Annotated walk-through of a minibinder design run against a hypothetical Eracentumvirus protein

The target is a hypothetical protein from Eracentumvirus; the sequence shown may be one domain of it.

Target sequence: MKHIATQHIINQYPVSLYLCEPIATCHDEEVYEHGKYYVTCGGEGHYFMKEFEALDAFSTLVNHQQSQVYDMYQIYKLRHSDTLYAIKERKIYKWDVIARQWQRCKGKVRDIKKHCDLIN

Starting binder, 70 residues: MSRLERAIERIYRRHKGFRAFNSFEGLSLRQRVAIALPGVPPKGLMSPEEREEFEREKEEIRRILREEGR

The two are predicted to dock like this:
Amino acid sequence: MKHIATQHIINQYPVSLYLCEPIATCHDEEVYEHGKYYVTCGGEGHYFMKEFEALDAFSTLVNHQQSQVYDMYQIYKLRHSDTLYAIKERKIYKWDVIARQWQRCKGKVRDIKKHCDLIN
Amino acid sequence: MSRLERAIERIYRRHKGFRAFNSFEGLSLRQRVAIALPGVPPKGLMSPEEREEFEREKEEIRRILREEGR
């Protein structure tokens, strides 16, 4: 199974998309045990034959989780930069654009509010 | 450059709010598609007009994928 993408949202199970390996070739067509694409979250998974179906399923799960972050966390943007923070109570997360994850970071909420703008 | 690739690169180029959330560095075309489709920036990073255009561009990506049987 080849990994295509994973999205890991704060306090959520990661959502992953995989390309499966065929089990045989018949009449020049690849045969799959369950499907060509696999989308999984929290120990549950679904197989798809079409890429657009798998991407729709992956996108729906990710969008749902991202929406929950926007509902439950205050999102701050550092002035003069694209740096983003998500804050709930005293916990601070920083968005890592390369890993595409909110990562727990050290700091004080007071300092974030001093240098950042609330954007949600 | 394929039709799909051009459509994905256009989204990346045109939307600063998307780039603030996502990097295409080191990613294959399939991976770039997978991160573009679920990308929904926070309200303050993209105006309602930009968001509407962004969503239309994502629908174009979905249409290309369906037409090409992917």
């Amino acid at each position: 199974m080849k990994h295509i993408a994973t999205q890991h949202i704060i306090n959520q199970y990661p959502v992953s998309l995989y390309l499966c390996e065929p089990i045989a070739t018949c009449h020049d067509e690849e045969v799959y045990e369950h499907g060509k694409y696999y989308v999984t979250c929290g120990g549950e998974g679904h197989y798809f034959m079409k890429e657009f179906e798998a991407l729709d399923a992956f996108s729906t799960l990710v969008n749902h989780q991202q929406s929950q972050v926007y509902d439950m966390y205050q999102i701050y943007k550092l002035r003069h930069s694209d740096t983003l923070y998500a804050i709930k109570e005293r916990k601070i997360y920083k968005w890592d654009v390369i890993a595409r994850q909110w990562q727990r970071c050290k700091g004080k909420v007071r300092d974030i509010k001093k240098h950042c703008d609330l954007i949600n | 450059m394929s039709r799909l690739e051009r459509a994905i690169e256009r989204i990346y180029r045109r939307h600063k709010g998307f780039r603030a959330f996502n990097s295409f560095e080191g990613l294959s075309l399939r991976q770039r598609v997978a991160i573009a489709l679920p990308g929904v920036p926070p309200k303050g990073l993209m105006s309602p007009e930009e968001r509407e255009e962004f969503e239309r561009e994502k629908e174009e990506i979905r249409r290309i994928l369906r037409e090409e049987g992917r």

Every structure and every outcome described here was computed by a model, and none has been tested by experiment.

1. The first round took the starting design as its template, meaning the best design so far, and made one edit, Gly39Leu. Against the target, the Leu39 form was predicted to perform better than the template. Position 39 lies in the loop after the binder's helix 3. Glycine had no steady contact there, while leucine lightly touched the target's Asn63 and Gln66. The added nonpolar surface may have helped a little, though such slight contacts explain the gain only in part. Leu39 was carried forward into the new template.

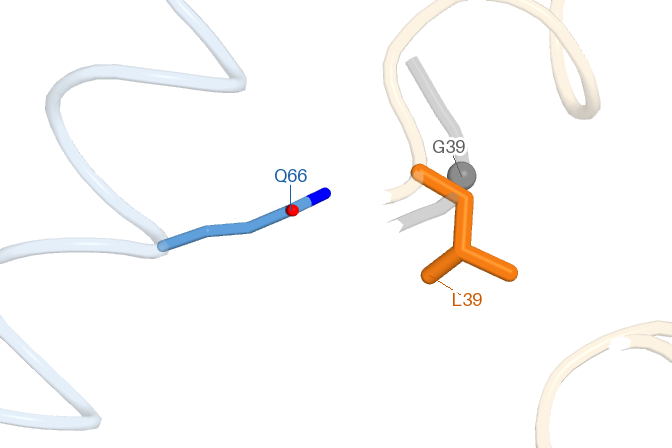
Close-up of Gly39Leu, with the old residue in gray, the new side chain in orange and the target's Gln66 in blue. In every panel, a dashed line is a polar contact in that particular model; a bond that most other predictions lack is treated as absent in the text.

2. The next round made the single edit Gly44Gln, in the same binder loop. The Gln44 variant looked like a far worse binder than the template in the model's ranking. Gly44 had paired backbone to backbone with the target's Ile119. Gln44 lost that hydrogen bond and packed on the target's Asn120 instead. The whole binder also shifted, and Phe21 lost its packing on the target's Leu84 and its backbone hydrogen bond to Trp95. A likely reason is size: glycine has no side chain to accommodate, and glutamine has a long one. The template kept Gly44.

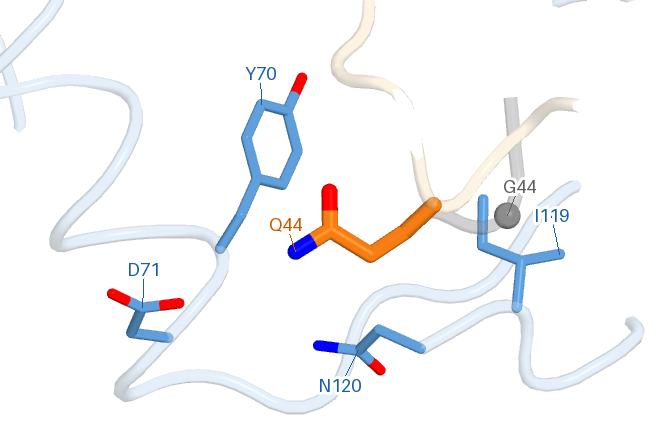
Close-up of Gly44Gln, with the old binder laid onto the new pose, beside the target's Tyr70, Asp71, Ile119 and Asn120.

3. This round combined Arg30Thr and Ile35Glu, both in helix 3, with Val40Trp in the loop that follows. With these edits, the predicted hold of the binder on the target loosened. Arg30 had packed on the target's Ile4 and formed a salt bridge with Glu51; Thr30 kept the packing but had only a hydrogen bond to Glu51. Glu35 gained a salt bridge with the target's Arg100 and a hydrogen bond to Gln7. Trp40 kept the backbone hydrogen bonds to Gln66 and Tyr70. Elsewhere, the binder's Leu37 lost its packing on the target's Leu55. Losing the charge pair at position 30 may have contributed, but the three edits cannot be separated. The template was unchanged.

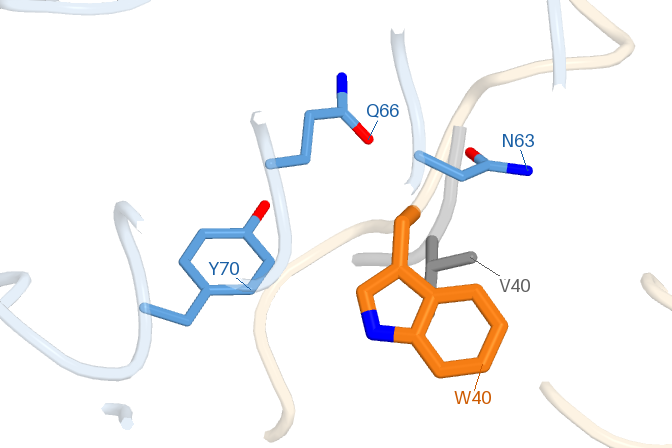
Close-up of Val40Trp, with the target's Asn63, Gln66 and Tyr70.

4. Here the only edit was Ala20Val, in the binder's helix 2. Against the target, the Val20 form was predicted to perform far worse than the template. Ala20 had packed on the target's Asp82, whereas Val20 only grazed Val97. The change adds just two carbons, so the likeliest inference is that this spot has little room for a bulkier side chain. Ala20 stayed in the template.

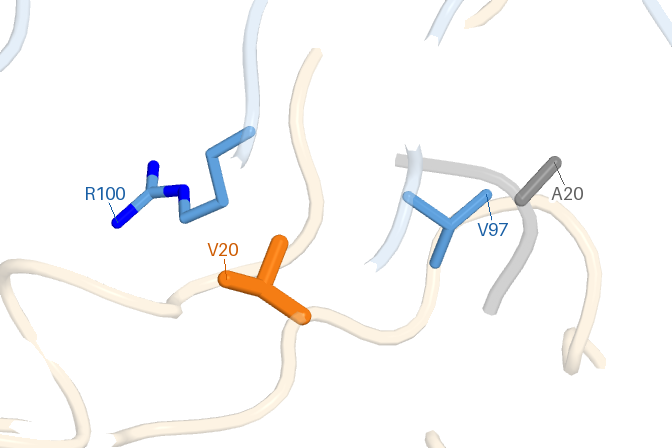
Close-up of Ala20Val, with the old binder laid onto the new pose, beside the target's Val97 and Arg100.

5. Three edits came together: Phe21Leu in helix 2, and Leu39Val and Lys43Ala in the loop. The triple variant looked like a far worse binder than the template, according to the model. Phe21 had packed on the target's Leu84 and Trp95, with a backbone hydrogen bond to Trp95. Leu39 and Lys43 had made only light contacts, Lys43 with Ile119. The model could not place the variant reliably, so its new contacts cannot be read. Leucine lacks the aromatic ring that phenylalanine set against Trp95, which may have mattered, but no single edit can be blamed. The template stood.

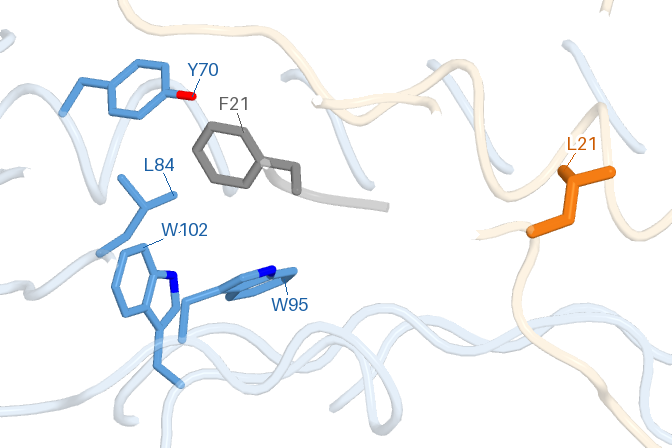
Close-up of Phe21Leu, with the variant laid onto the earlier design's pose, beside the target's Tyr70, Leu84, Trp95 and Trp102.

6. The edits were Phe21His, Ile35Val and Arg62Gln, the last in helix 4. With them, the predicted hold of the binder on the target loosened greatly. In the template, Phe21 packed on the target's Leu84 and Trp95, Ile35 packed on Arg100, and Arg62 had no steady contact. Again the variant had no dependable placement to compare. Histidine is more polar than phenylalanine, so it may suit this nonpolar patch less well, though the round does not isolate it. The template was retained.

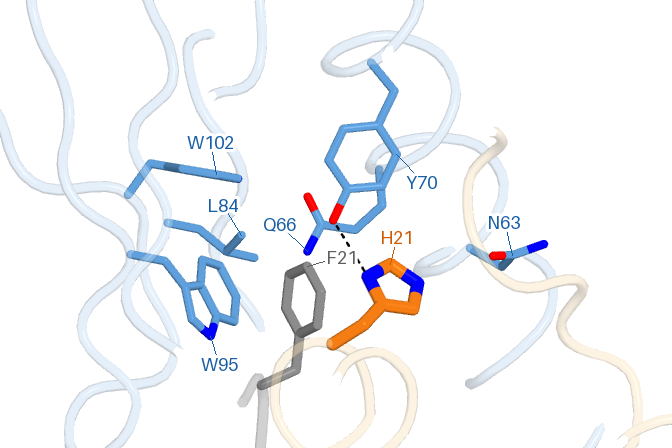
Close-up of Phe21His, with the target's Asn63, Gln66, Tyr70, Leu84, Trp95 and Trp102.

7. This round joined Arg30Tyr, Pro42Ile and Arg62Lys. Against the target, the combined form was predicted to perform far worse than the template. Tyr30 packed on the target's Glu51 but lost both the salt bridge to it and the packing on Ile4. Ile42 kept the contacts of Pro42 with Tyr70, Ile119 and Asn120, and Lys62 merely brushed Asp56. The clearest loss was the positive charge facing Glu51, a plausible but unproven cause. None of the edits was carried forward.

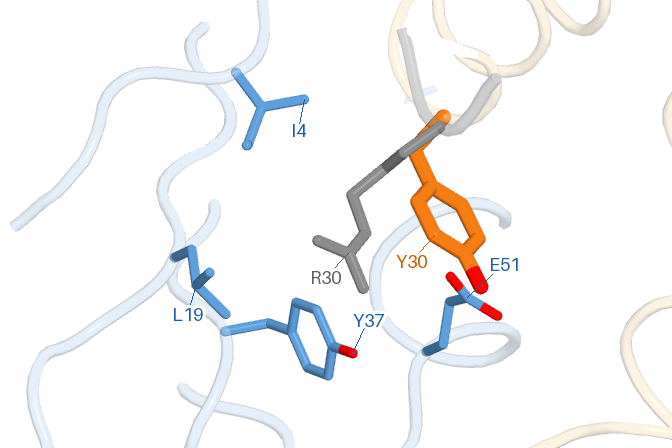
Close-up of Arg30Tyr, with the target's Ile4, Leu19, Tyr37 and Glu51.

8. The edits were Ala34Lys in helix 3, Leu45Asn in the loop and Leu65Tyr in helix 4. The variant looked like a far worse binder than the template in the computed ranking. Ala34 had sat lightly against the target's Ile4, Ala5, Leu17, Leu55 and Phe58, Leu45 had packed on Ile119, and Leu65 on Leu55. No trustworthy placement emerged for the variant. Lys34 would bring a charge to a largely nonpolar area, which may have hurt, but the edits were not tested apart. The template remained as it was.

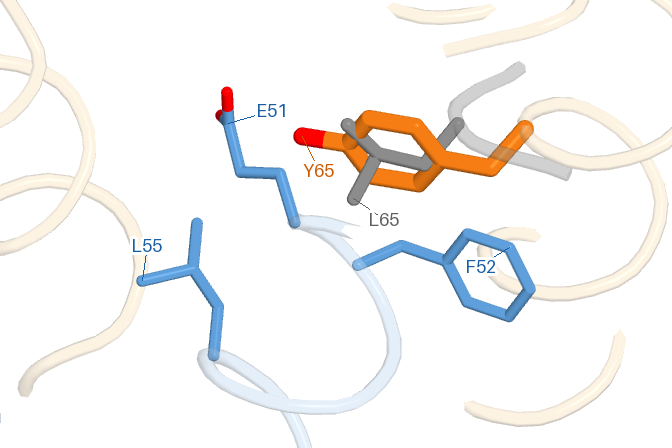
Close-up of Leu65Tyr, with the target's Glu51, Phe52 and Leu55.

9. Phe21His returned, now with Pro42Trp and Arg70Trp at the binder's C-terminus. With these edits, the predicted hold of the binder on the target loosened greatly. Yet His21 still packed on the target's Leu84 and Trp95, kept the backbone hydrogen bond to Trp95, and added packing and a side-chain hydrogen bond at Asp82. Trp42 exchanged Asn120 for Ile75, and Trp70 packed on Glu51. The contacts do not explain so large a drop. The template kept its original residues.

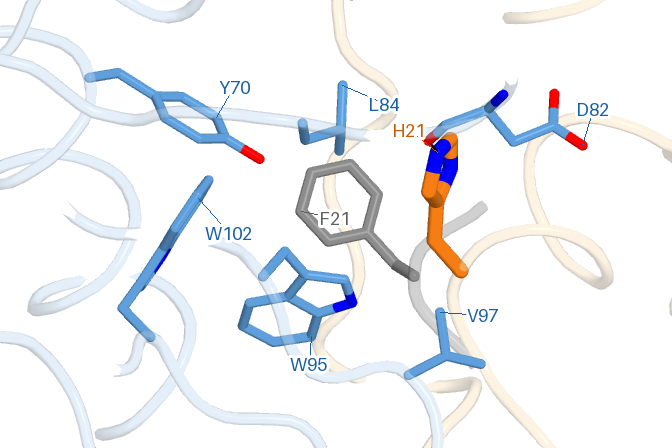
Close-up of Phe21His, with the target's Tyr70, Asp82, Leu84, Trp95, Val97 and Trp102.

10. Three neighboring edits were made: Ile35Tyr and Pro38Ala in helix 3, and Val40Ile in the loop. Against the target, the combined form was predicted to perform better than the template. Ile35 had packed on the target's Arg100 alone; Tyr35 packed on Ala5 as well, and its side chain hydrogen-bonded to the backbone of Thr6. Ala38 kept the contacts with Ser59 and Val62 and added Phe58. Ile40 added packing on Asn63 and kept its backbone hydrogen bonds to Gln66 and Tyr70. Tyrosine's ring and hydroxyl may have helped, but credit belongs to the set. All three edits joined Leu39 in the new template.

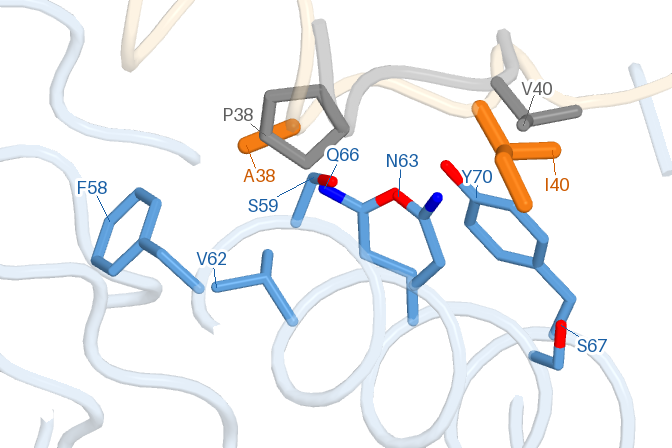
Close-up of Pro38Ala and Val40Ile, with the target's Phe58, Ser59, Val62, Asn63, Gln66, Ser67 and Tyr70.

11. The edits were Phe21Ile, Leu39Tyr and Leu65Asn. The variant looked like a worse binder than the new template, as modelled. Ile21 kept its contacts with the target's Trp95 but lost Leu84 and Trp102. Tyr39 gained hydrogen bonds to Gln7 and Arg100 and packed on both, as well as on Trp95. Asn65 only skimmed Leu55, where Leu65 had packed. Reduced nonpolar contact at positions 21 and 65 may have outweighed the gains at 39. The template was not changed.

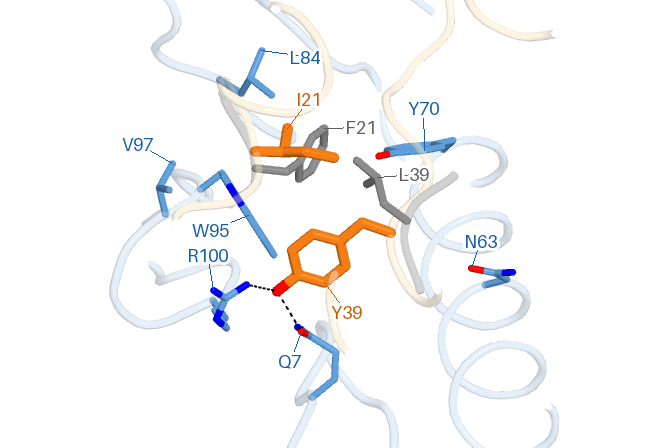
Close-up of Phe21Ile and Leu39Tyr, with the target's Gln7, Asn63, Tyr70, Leu84, Trp95, Val97 and Arg100.

12. This round combined Arg30Met, Ala38Lys and Ile40Val. With these edits, the predicted hold of the binder on the target loosened. Met30 packed on the target's Glu51 and Phe52 but gave up the salt bridge. Lys38 formed a new one with Asp56 while losing its packing on Phe58 and Val62. Val40 lost its packing on Asn63, and backbone hydrogen bonds in this stretch changed partners. The new charge pair may not have repaid the lost contacts, though the shares are unknown. The template was kept.

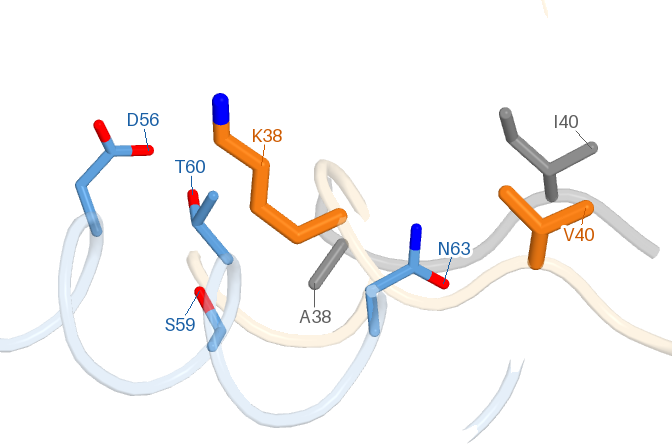
Close-up of Ala38Lys and Ile40Val, with the old binder laid onto the new pose, beside the target's Asp56, Ser59, Thr60 and Asn63.

13. The edits were Leu4Arg in helix 1, with Arg30Ala and Tyr35Ile in helix 3. Against the target, this form was predicted to perform far worse than the template. Arg4 made a salt bridge with the target's Glu51, but Ala30 lost its own and barely met Ile4. Ile35 still packed on Arg100 but lost Ala5 and the hydrogen bond to Thr6. The binder also shifted. The smaller side chains at 30 and 35 probably left less to hold it, although the edits were not separated. The template stayed in place.

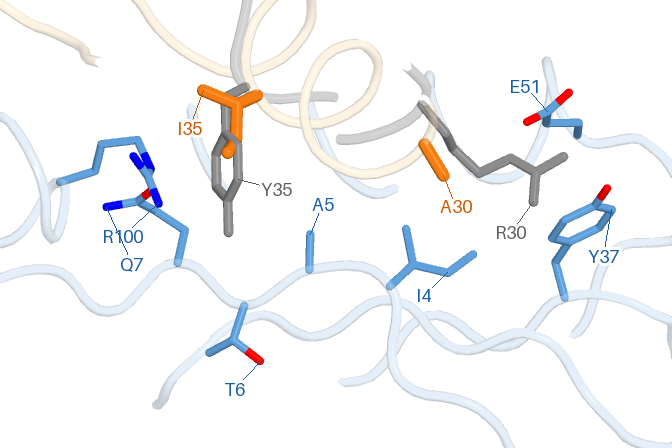
Close-up of Tyr35Ile and Arg30Ala, with the target's Ile4, Ala5, Thr6, Gln7, Tyr37, Glu51 and Arg100.

14. A single loop edit, Pro42Arg, was made. The Arg42 variant looked like a far worse binder than the template, by prediction. Pro42 had packed on the target's Tyr70, Ile119 and Asn120; Arg42 kept only Tyr70. Ala38 also lost its backbone hydrogen bond to Gln66. A long, charged side chain is probably a poor substitute for compact, nonpolar proline here. Pro42 remained in the template.

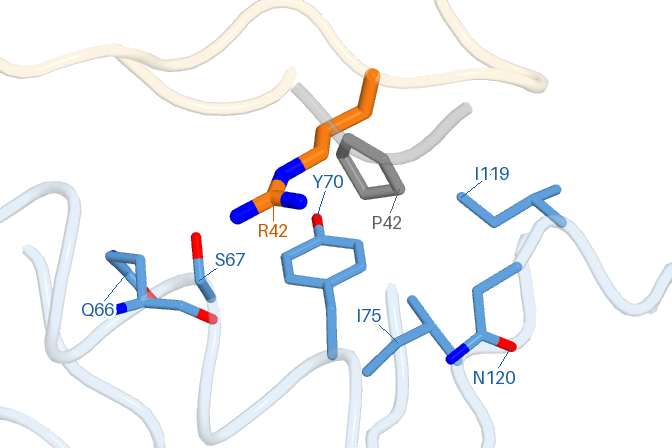
Close-up of Pro42Arg, with the target's Gln66, Ser67, Tyr70, Ile75, Ile119 and Asn120.

15. The edits were Leu27Ile, Leu37Glu and Ile40Leu. With them, the predicted hold of the binder on the target loosened greatly. Leu27 had only brushed the target's Arg100, Leu37 had packed on Leu55, and Ile40 had packed on Asn63. The variant could not be placed with confidence. Glu37 would set a negative charge against nonpolar Leu55, a likely but unisolated problem. The template was left alone.

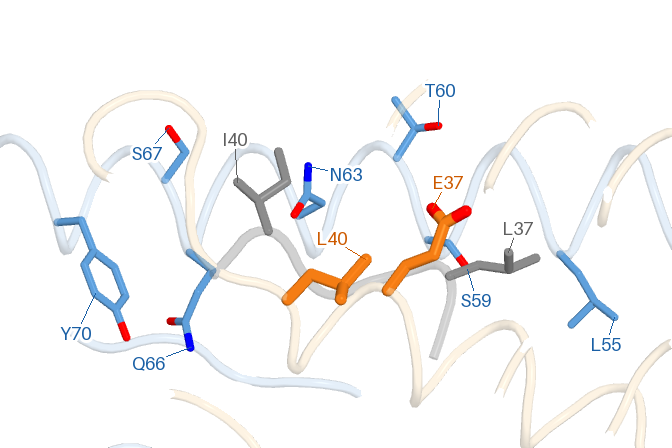
Close-up of Leu37Glu and Ile40Leu, with the target's Leu55, Ser59, Thr60, Asn63, Gln66, Ser67 and Tyr70.

16. The last round made one edit, Arg66Val, in helix 4. Against the target, the Val66 form was predicted to perform on a par with the template. Both side chains packed on the target's Phe52, which suggests that this contact does not depend on a charge. With no gain, Arg66 was kept.

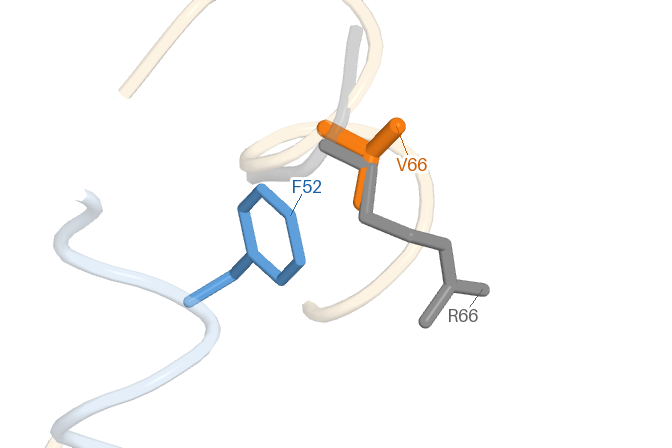
Close-up of Arg66Val, with the target's Phe52.

The best design was therefore the template from round 10, carrying Leu39, Tyr35, Ala38 and Ile40. It was predicted to be far better than the starting binder.

Final binder sequence: MSRLERAIERIYRRHKGFRAFNSFEGLSLRQRVAYALALIPPKGLMSPEEREEFEREKEEIRRILREEGR

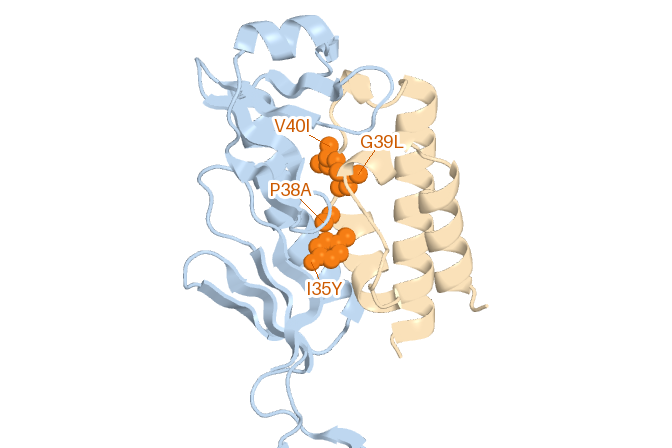
The whole final complex, with the target in pale blue, the binder in pale orange and the side chains that differ from the start as orange spheres.

What this target wants from a binder

The predictions favor a compact, mostly nonpolar interface with a few well-placed polar contacts. The firmest lessons come from single edits: keep alanine at 20, glycine at 44 and proline at 42, and avoid the bulkier or charged replacements tried there. Leucine at 39 was favored over glycine, while position 66 accepted either arginine or valine against the target's Phe52.

Other lessons are less certain because the edits came in groups. Phenylalanine at 21 suits the target's Leu84, Trp95 and Trp102; leucine, isoleucine and histidine all appeared only in losing sets. Arginine at 30 pairs with Glu51, and every set that replaced it lost. Tyrosine at 35, alanine at 38 and isoleucine at 40 were favored together, so their separate worth is unknown. Leucines at 37 and 65 suit the target's Leu55, and polar or charged replacements there are best avoided. A new salt bridge or hydrogen bond is not enough by itself: several losing sets gained one while giving up contacts elsewhere.